Reading a Binder Surface, Edit by Edit

Let us begin with the surface the binder covers. It is a mixed patch: a little helix, a stretch of strand, and a good deal of loop, with greasy side chains lying close to charged ones. It belongs to a PepSY domain-containing protein from Verrucomicrobiaceae. The structures and binding effects I describe are all computed predictions; none of them is a laboratory measurement.

The target's sequence: MKASLLLLTLLAAACQPKNTPQPPPPESAEKQPSDAVPTPESFVGLTLQEAEAKAKEADLPHRVVRNDGEDFPVTRDYRPERLNFTVEKGVVTKVTTG

The binder is a small protein of three helices, and it starts from this sequence: SELYYYIRQINKMIKQIKKAIAKGNAQRARQLLGIAEEFYDYLKELQEQQPPDGPEARAARRARRRFRRQLRQLRRRLDQ

Folding the sequences together gives this model.
Amino acid sequence: MKASLLLLTLLAAACQPKNTPQPPPPESAEKQPSDAVPTPESFVGLTLQEAEAKAKEADLPHRVVRNDGEDFPVTRDYRPERLNFTVEKGVVTKVTTG
Amino acid sequence: SELYYYIRQINKMIKQIKKAIAKGNAQRARQLLGIAEEFYDYLKELQEQQPPDGPEARAARRARRRFRRQLRQLRRRLDQ
Repeated sequence: MKASLLLLTLLAAACQPKNTPQPPPPESAEKQPSDAVPTPESFVGLTLQEAEAKAKEADLPHRVVRNDGEDFPVTRDYRPERLNFTVEKGVVTKVTTG
Repeated sequence: SELYYYIRQINKMIKQIKKAIAKGNAQRARQLLGIAEEFYDYLKELQEQQPPDGPEARAARRARRRFRRQLRQLRRRLDQ
């Protein structure tokens, strides 16, 4: 990250229009610390066993709400951090929270 | 009564888990067990939000002790 990156030169090649350099993209896309909680999408594609282990390691409540087209009973509470897995053929295909 | 609703649902799920085991469907039994464990945890929270005395609270306490033993035994069996 040196403050001075280059300017390079475009190859102002023969046909290049006269453009001002583009502004840099906004910096500071905040990076999360290494203790970040896994996002719900990061569970898609895991086997159910892997997804449950990952959720347990991150201390995230979780449950299966649908398997192979069958909806399962769910409690009537709402928990914004709880992962609700949809499973097909043993693989998590969709995750919602609540 | 919400407590009685969840007691009935957990009883029903325990029967379904045992049927799945008897048919050799351990994956379905594990899925149903996870649901039953979630219902058990919610039954505990509902009871803790109610007065500790009364027939509904006593029934819930008795059911929770029975469910805890049954669910732990099923979990040990399925977690080879």

On the target, the patch takes in Leu48 from a helix, His62, Arg63 and Val64 from a strand, and loop residues Asn67, Glu70, Arg82 and the run from Phe72 to Asp77. The starting binder meets it with its first two helices. On helix 1, binder Glu2 forms a salt bridge with target Arg76, and binder Tyr5 and Tyr6 sit nearby. On helix 2, binder Arg28 pairs with target Glu70, Gln31 and Ile35 lie against Phe72, Glu38 pairs with Arg82, and Phe39 and Tyr42 reach the loop around Thr75. Each design below changes the working design, which is simply the best one so far.

The first design carries Y6F and Q31E. Modeling suggests that, upon these edits, the binder loses a great deal of affinity for the target, so the working design stays as it is. Before the change, the side chain of Tyr6 on helix 1 rests on target Thr75 and hydrogen-bonds to the backbone of target Arg76. Gln31 on helix 2 hydrogen-bonds to target Asn67 and lies against Phe72. With both edits in place the model finds no placement it can trust, so the new contacts cannot be read. Phenylalanine lacks the hydroxyl of tyrosine, and glutamate brings a negative charge; either may contribute, and the pair does not tell us which.

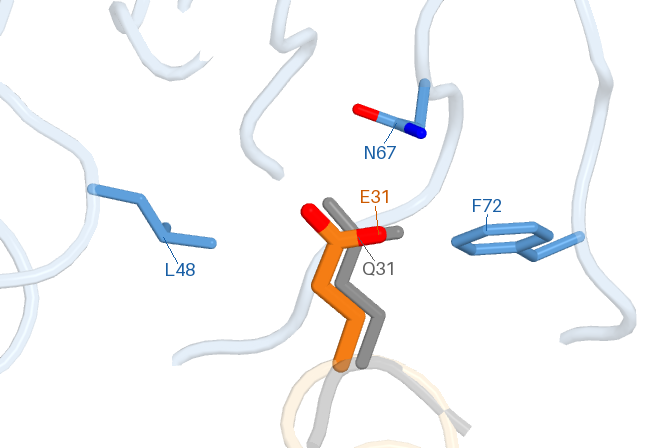
Close-up of Q31E laid onto the earlier design's pose, with the old side chain in gray, the new one in orange, and target residues Leu48, Asn67 and Phe72 in blue. The close-ups each come from a single predicted structure, whose polar contacts are dashed; the text goes by what most predictions agree on, which may be fewer bonds.

The next design has one edit, Y6G. It is predicted to be a loss for binding, a plain one, and it is not kept. This is the same helix 1 position, where the tyrosine touches target Thr75 and the backbone of target Arg76. Glycine has no side chain to do either job, and the model again gives no reliable pose. A likely reason is that glycine also loosens a helix, so the damage may go beyond the missing contacts.

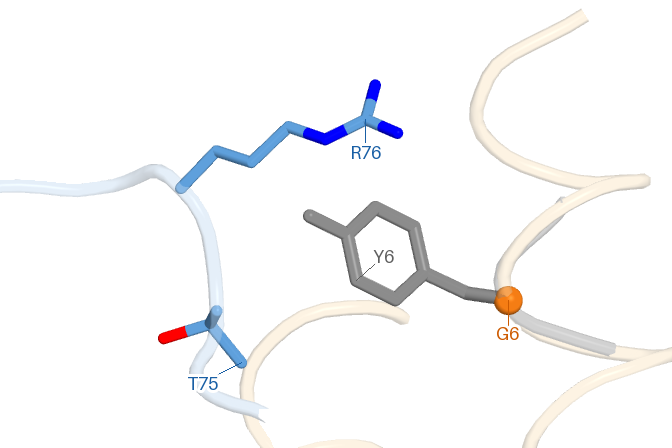
Close-up of Y6G laid onto the earlier design's pose, with target residues Thr75 and Arg76.

Now take M13I together with Q73A. The binder with these edits is predicted to outbind the working design, and both are carried forward. Met13, on helix 1, has no lasting contact with the target; Ile13 just grazes target Pro73. The binder's own residue 73, on helix 3, touches nothing on the target either before or after. So the contacts explain little of this gain, and the two edits cannot be separated.

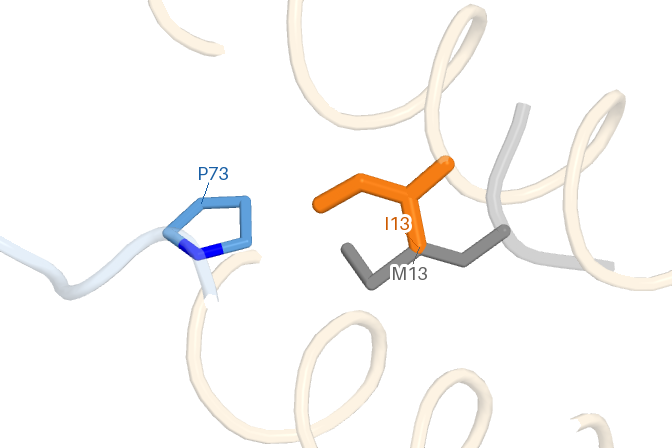
Close-up of M13I, with target residue Pro73.

The following design changes Q31I. Bearing this substitution, the binder is predicted to bind the target much more strongly, and isoleucine becomes part of the working design. Gln31 had a hydrogen bond to target Asn67 and contact with Phe72. Ile31 gives up the hydrogen bond, keeps touching both residues, and adds Leu48 and Val64. Its neighbor on the binder, Leu32, now also rests on Phe72. The probable reason is that a greasy side chain suits this largely nonpolar pocket better than a polar one does.

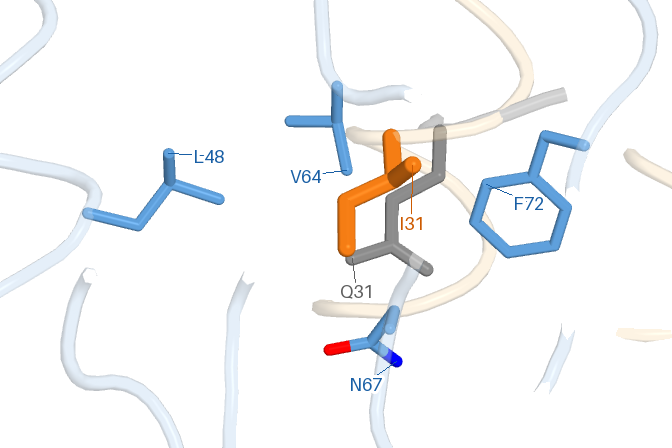
Close-up of Q31I, with target residues Leu48, Val64, Asn67 and Phe72.

Next come Q27T and I35A, both on helix 2. Binding is evaluated computationally for the pair, which is predicted to help, and both edits are carried forward. Gln27 had only glancing contact with target Asn67, Val87 and Gly90; Thr27 keeps just the touch on Asn67. Ile35 lay against Phe72 and Pro73, while Ala35 only grazes Pro73. Yet contacts appear elsewhere: binder Arg28 now lies along Phe72, and binder Glu38 adds a salt bridge to target Arg63 beside the one to Arg82. Perhaps the smaller alanine leaves room for these neighbors, though the edits came as a pair.

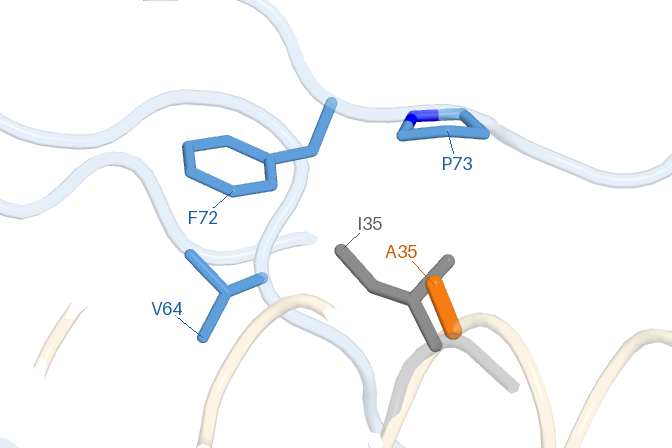
Close-up of I35A, with target residues Val64, Phe72 and Pro73.

The design after that combines I31Q and A35V. Against the target, this pair is predicted to make for a much worse binder, and the working design stands. Gln31 regains its hydrogen bond to Asn67 but loses Leu48 and Val64. Val35 presses on Phe72 and Pro73, while Arg28 comes away from Phe72 and Glu38 loses its salt bridge with Arg63. The return of a polar side chain at 31 probably costs something, since the reverse change helped on its own, but the share due to valine is unknown.

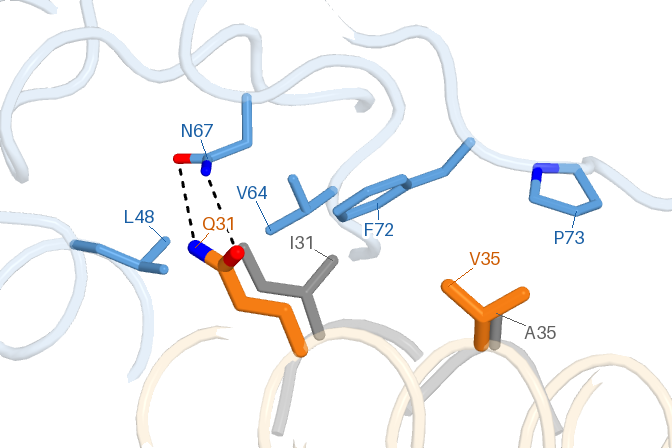
Close-up of I31Q and A35V, with target residues Leu48, Val64, Asn67, Phe72 and Pro73.

A35L comes by itself. Modeling suggests that, upon this edit, the binder loses much of its affinity for the target, and alanine stays. Leu35 gains firm contact with Phe72, where Ala35 merely brushed Pro73, but Arg28 no longer lies on Phe72. The likely reading is crowding: the larger side chain takes the space that the arginine was using.

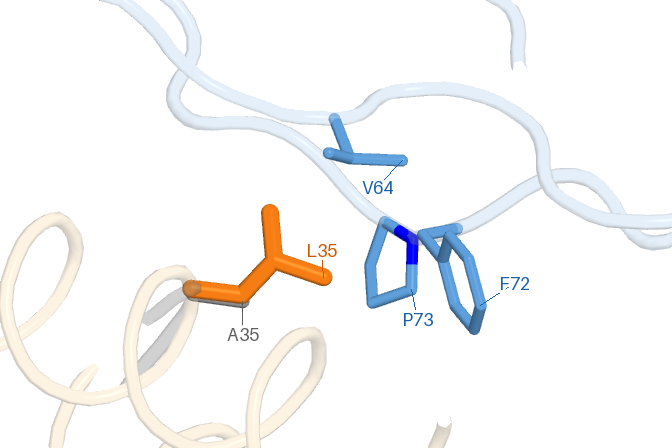
Close-up of A35L, with target residues Val64, Phe72 and Pro73.

Consider Q16N with F39L. The pair is predicted to be a loss for binding, plain rather than large, and neither edit is adopted. Position 16, on helix 1, has no steady contact with either side chain. At 39, on helix 2, phenylalanine covers target Pro73, Val74 and Thr75, and leucine lets go of Thr75. Around it, Tyr6 shifts its hydrogen bond from the backbone of Arg76 to that of Val74, and Arg28 leaves Phe72, while binder Gln9 reaches Pro73 and Ala35 reaches Phe72. Leucine is smaller than phenylalanine and not aromatic, which may be why it covers less here.

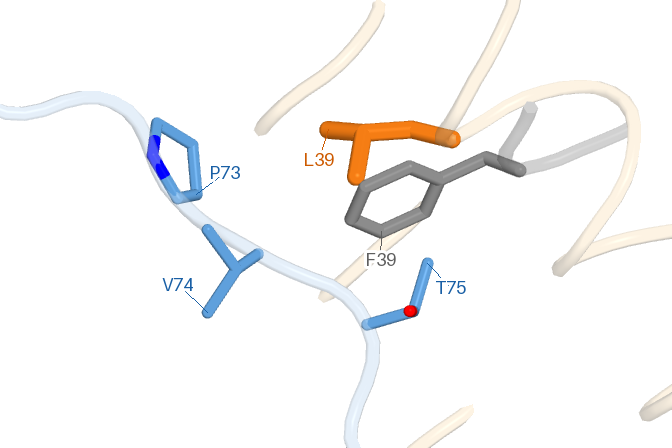
Close-up of F39L, with target residues Pro73, Val74 and Thr75.

E38Y and F39Y arrive together. The binder with these edits is predicted to underperform the working design by a wide margin, so Glu38 and Phe39 remain. Glu38 had been paired with both Arg63 and Arg82; Tyr38 hydrogen-bonds to Arg82 and loses Arg63. Tyr39 keeps all of phenylalanine's contacts and adds a hydrogen bond to the backbone of Val74. Leu32 gains Pro73, and Arg28 loses Phe72. Suspicion falls on position 38, where tyrosine has no negative charge to offer the arginines, but this pair cannot prove it.

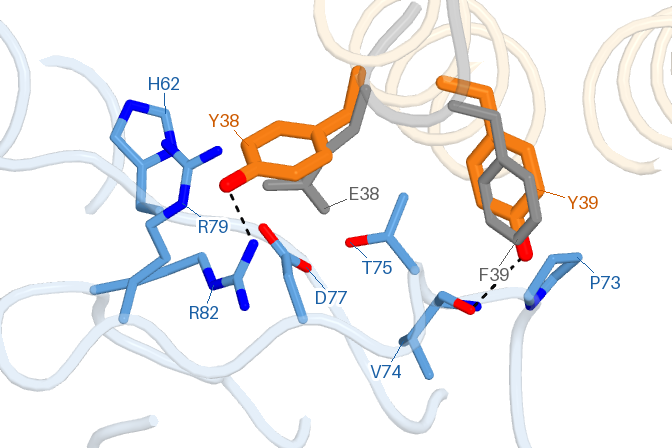
Close-up of E38Y and F39Y, with target residues His62, Pro73, Val74, Thr75, Asp77, Arg79 and Arg82.

The next edit is R28L, on helix 2. Bearing this substitution, the binder is predicted to bind the target much less strongly, and arginine stays. Arg28 pairs with Glu70 and lies along Phe72. Leu28 instead settles among Leu48, Val64, Asn67 and Phe72, and the whole binder moves. Tyr6 loses both Thr75 and Arg76, and Ile31 loses Asn67, while Gln16 gains Glu70 and Phe72 and Gln9 gains Pro73. It seems that a greasy side chain here draws the binder into a different, poorer placement.

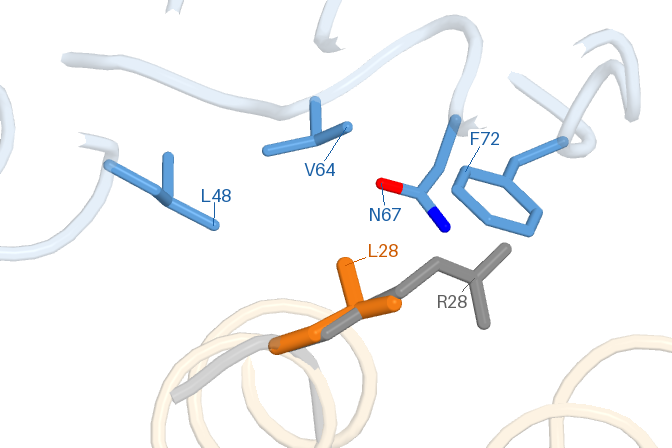
Close-up of R28L, with the old binder laid onto the new pose, and target residues Leu48, Val64, Asn67 and Phe72.

Here is F39H alone. Binding is evaluated by computation for this edit, which is predicted neither to help nor to hurt, and the working design keeps its phenylalanine. His39 touches the same Pro73, Val74 and Thr75. Histidine is also a flat aromatic ring, which may be why it can stand in.

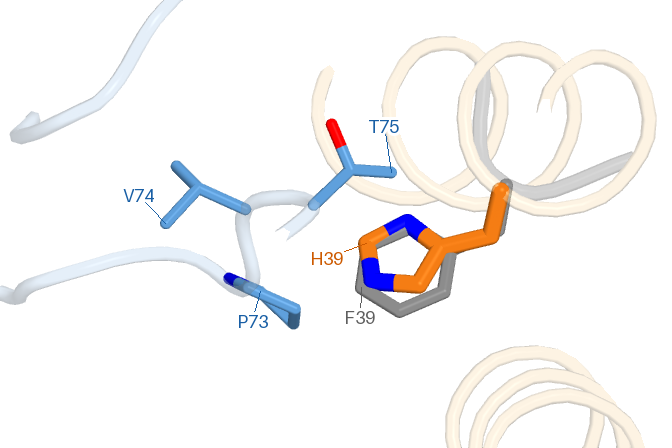
Close-up of F39H, with target residues Pro73, Val74 and Thr75.

Y5D and Y6L change neighboring positions on helix 1. Against the target, they are predicted to make for an essentially unchanged binder, and they are not carried forward. Tyr5 had a hydrogen bond to Arg76 and lay against it; Tyr6 held Thr75 and the backbone of Arg76. Asp5 and Leu6 have no steady contact at all, and binder Glu45 now sits close to target Asp77, like charge near like. The contacts do not explain why so little binding is lost.

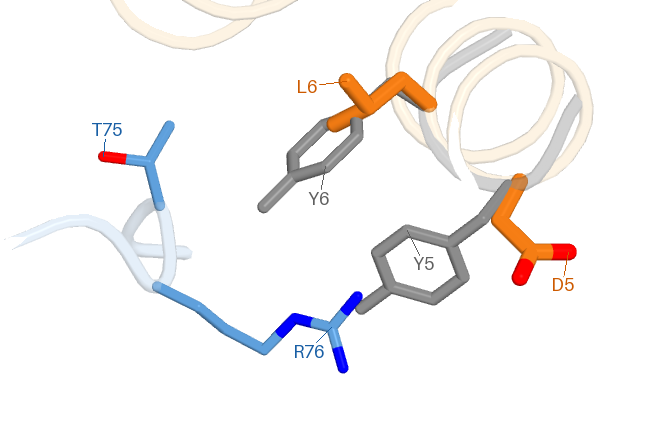
Close-up of Y6L and Y5D, with target residues Thr75 and Arg76.

Now E38G with F39I. Modeling suggests that, upon these edits, the binder loses a large part of its affinity for the target, and the working design holds. Gly38 touches nothing, so the salt bridges to Arg63 and Arg82 are gone. Ile39 keeps Thr75 but drops Pro73 and Val74, and Arg28 leaves Phe72. Lost charge pairing and a lost aromatic ring both plausibly matter, in unknown proportion.

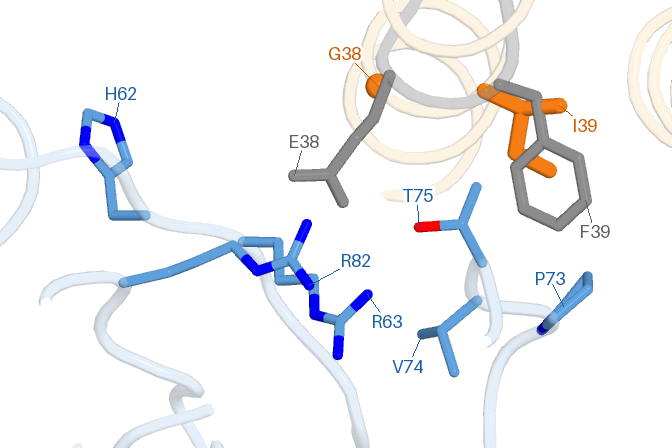
Close-up of F39I and E38G, with target residues His62, Arg63, Pro73, Val74, Thr75 and Arg82.

I13A is joined by F39L. The pair is predicted to be a large loss for binding, and neither edit is kept. Ile13, which by now lies firmly on Pro73, gives way to an alanine that scarcely reaches it. Leu39 this time keeps Pro73, Val74 and Thr75, but Arg28 loses Phe72 and Glu38 loses Arg63. Alanine's smaller size may account for part of the drop.

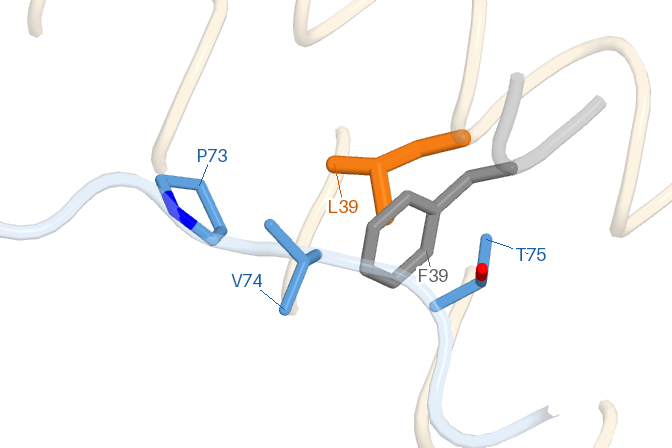
Close-up of F39L in the design that also carries I13A, with target residues Pro73, Val74 and Thr75.

Y5W and F39H form the next design. The binder with these edits is predicted to match the working design, which therefore stays in place. Trp5 still lies against Arg76 but loses the hydrogen bond. His39 keeps phenylalanine's contacts and adds a hydrogen bond to the backbone of Val74. Glu38 gains Thr75, and Ile31 loses Leu48. Both new side chains are aromatic, like the old ones, which fits the small effect.

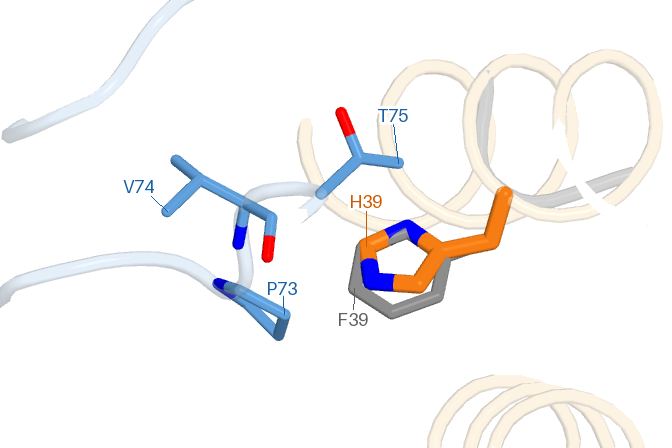
Close-up of F39H in the design that also carries Y5W, with target residues Pro73, Val74 and Thr75.

Then Y6D and L32V. Bearing these substitutions, the binder is predicted to bind the target far less strongly, and both are dropped. Tyr6 had its contacts with Thr75 and Arg76, and Leu32, on helix 2, lay on Phe72. No dependable pose emerges, so what replaces them is unknown. Valine is smaller than leucine and aspartate is charged; either could be at fault.

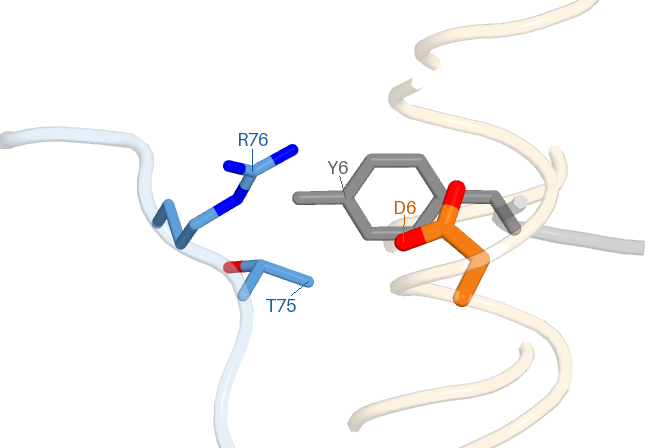
Close-up of Y6D, with target residues Thr75 and Arg76.

E38D is paired with F39R. Binding is evaluated in the model for both, which together are predicted to hurt it badly, and the working design is unchanged. Once more the pose is too uncertain to read. Aspartate keeps the negative charge of Glu38 on a shorter side chain, while arginine puts a positive charge where an aromatic ring had covered Pro73, Val74 and Thr75. The second change looks the harsher, but that is only an inference.

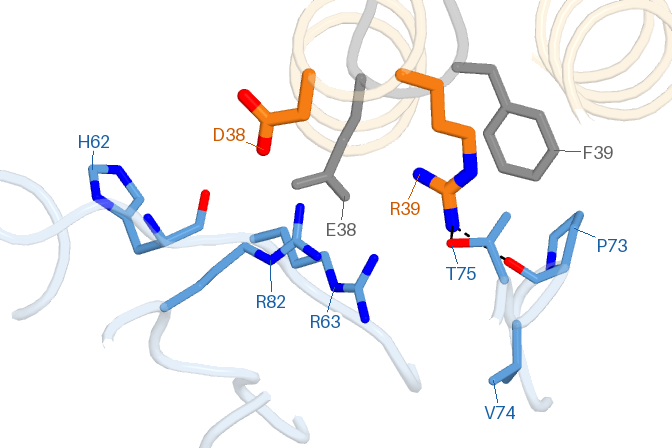
Close-up of F39R and E38D, with target residues His62, Arg63, Pro73, Val74, Thr75 and Arg82.

R28E reverses a charge on helix 2. Against the target, it is predicted to make for an unchanged binder, and arginine is retained. Glu28 sits near Glu70, so a salt bridge becomes a like-charge encounter, yet the side chain still lies along Phe72. Perhaps that shared contact matters more here than the pairing with Glu70.

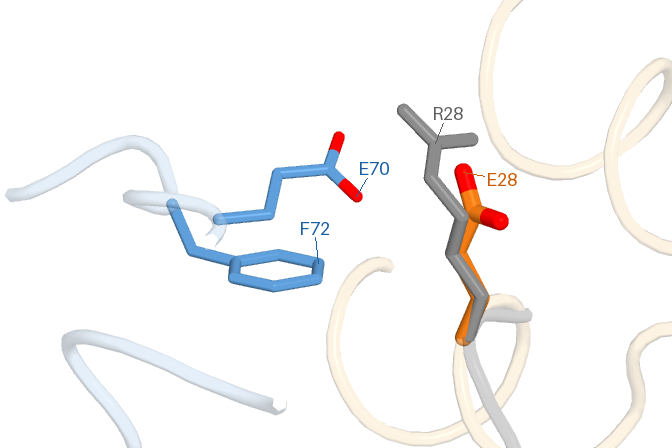
Close-up of R28E, with target residues Glu70 and Phe72.

The best design overall is therefore the working design as it now stands, with M13I, Q73A, Q31I, Q27T and I35A. It is predicted to bind far better than the starting binder. Its sequence: SELYYYIRQINKIIKQIKKAIAKGNATRARILLGAAEEFYDYLKELQEQQPPDGPEARAARRARRRFRRQLRALRRRLDQ

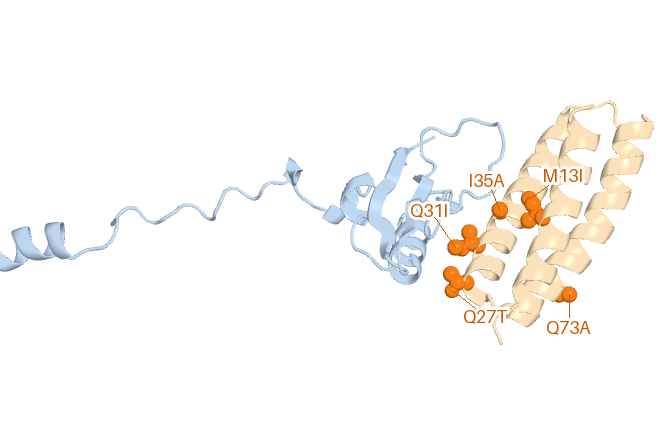
The whole final complex, with the target in pale blue, the binder in pale orange, and the side chains that differ from the start shown as orange spheres.

So what does this target want from a binder? The predictions favor a greasy side chain at binder position 31, set among Leu48, Val64, Asn67 and Phe72; isoleucine over glutamine is the clearest single lesson. Beside it, position 35 is best kept small: alanine does well, and leucine alone is costly. Position 28 accepts arginine or glutamate, both of which lie along Phe72, but not leucine, which moves the binder.

Position 39 favors an aromatic ring over Pro73, Val74 and Thr75. Phenylalanine and histidine serve about equally, while leucine, isoleucine, tyrosine and arginine appear only in losing pairs, so their own costs stay uncertain. Glutamate at 38 faces Arg63 and Arg82 and is worth keeping, although every change there came with one at 39. Isoleucine at 13, against Pro73, and leucine at 32, against Phe72, also look worth keeping, on evidence from pairs alone.

On helix 1, tyrosine is the safe choice at position 6 and glycine is best avoided, yet leucine there is tolerated alongside Y5D. Position 5 seems forgiving. Above all, the predictions advise against judging an edit by its own new contacts: leucine at 35 and at 28 both gain greasy contact, and both designs are predicted to be much worse.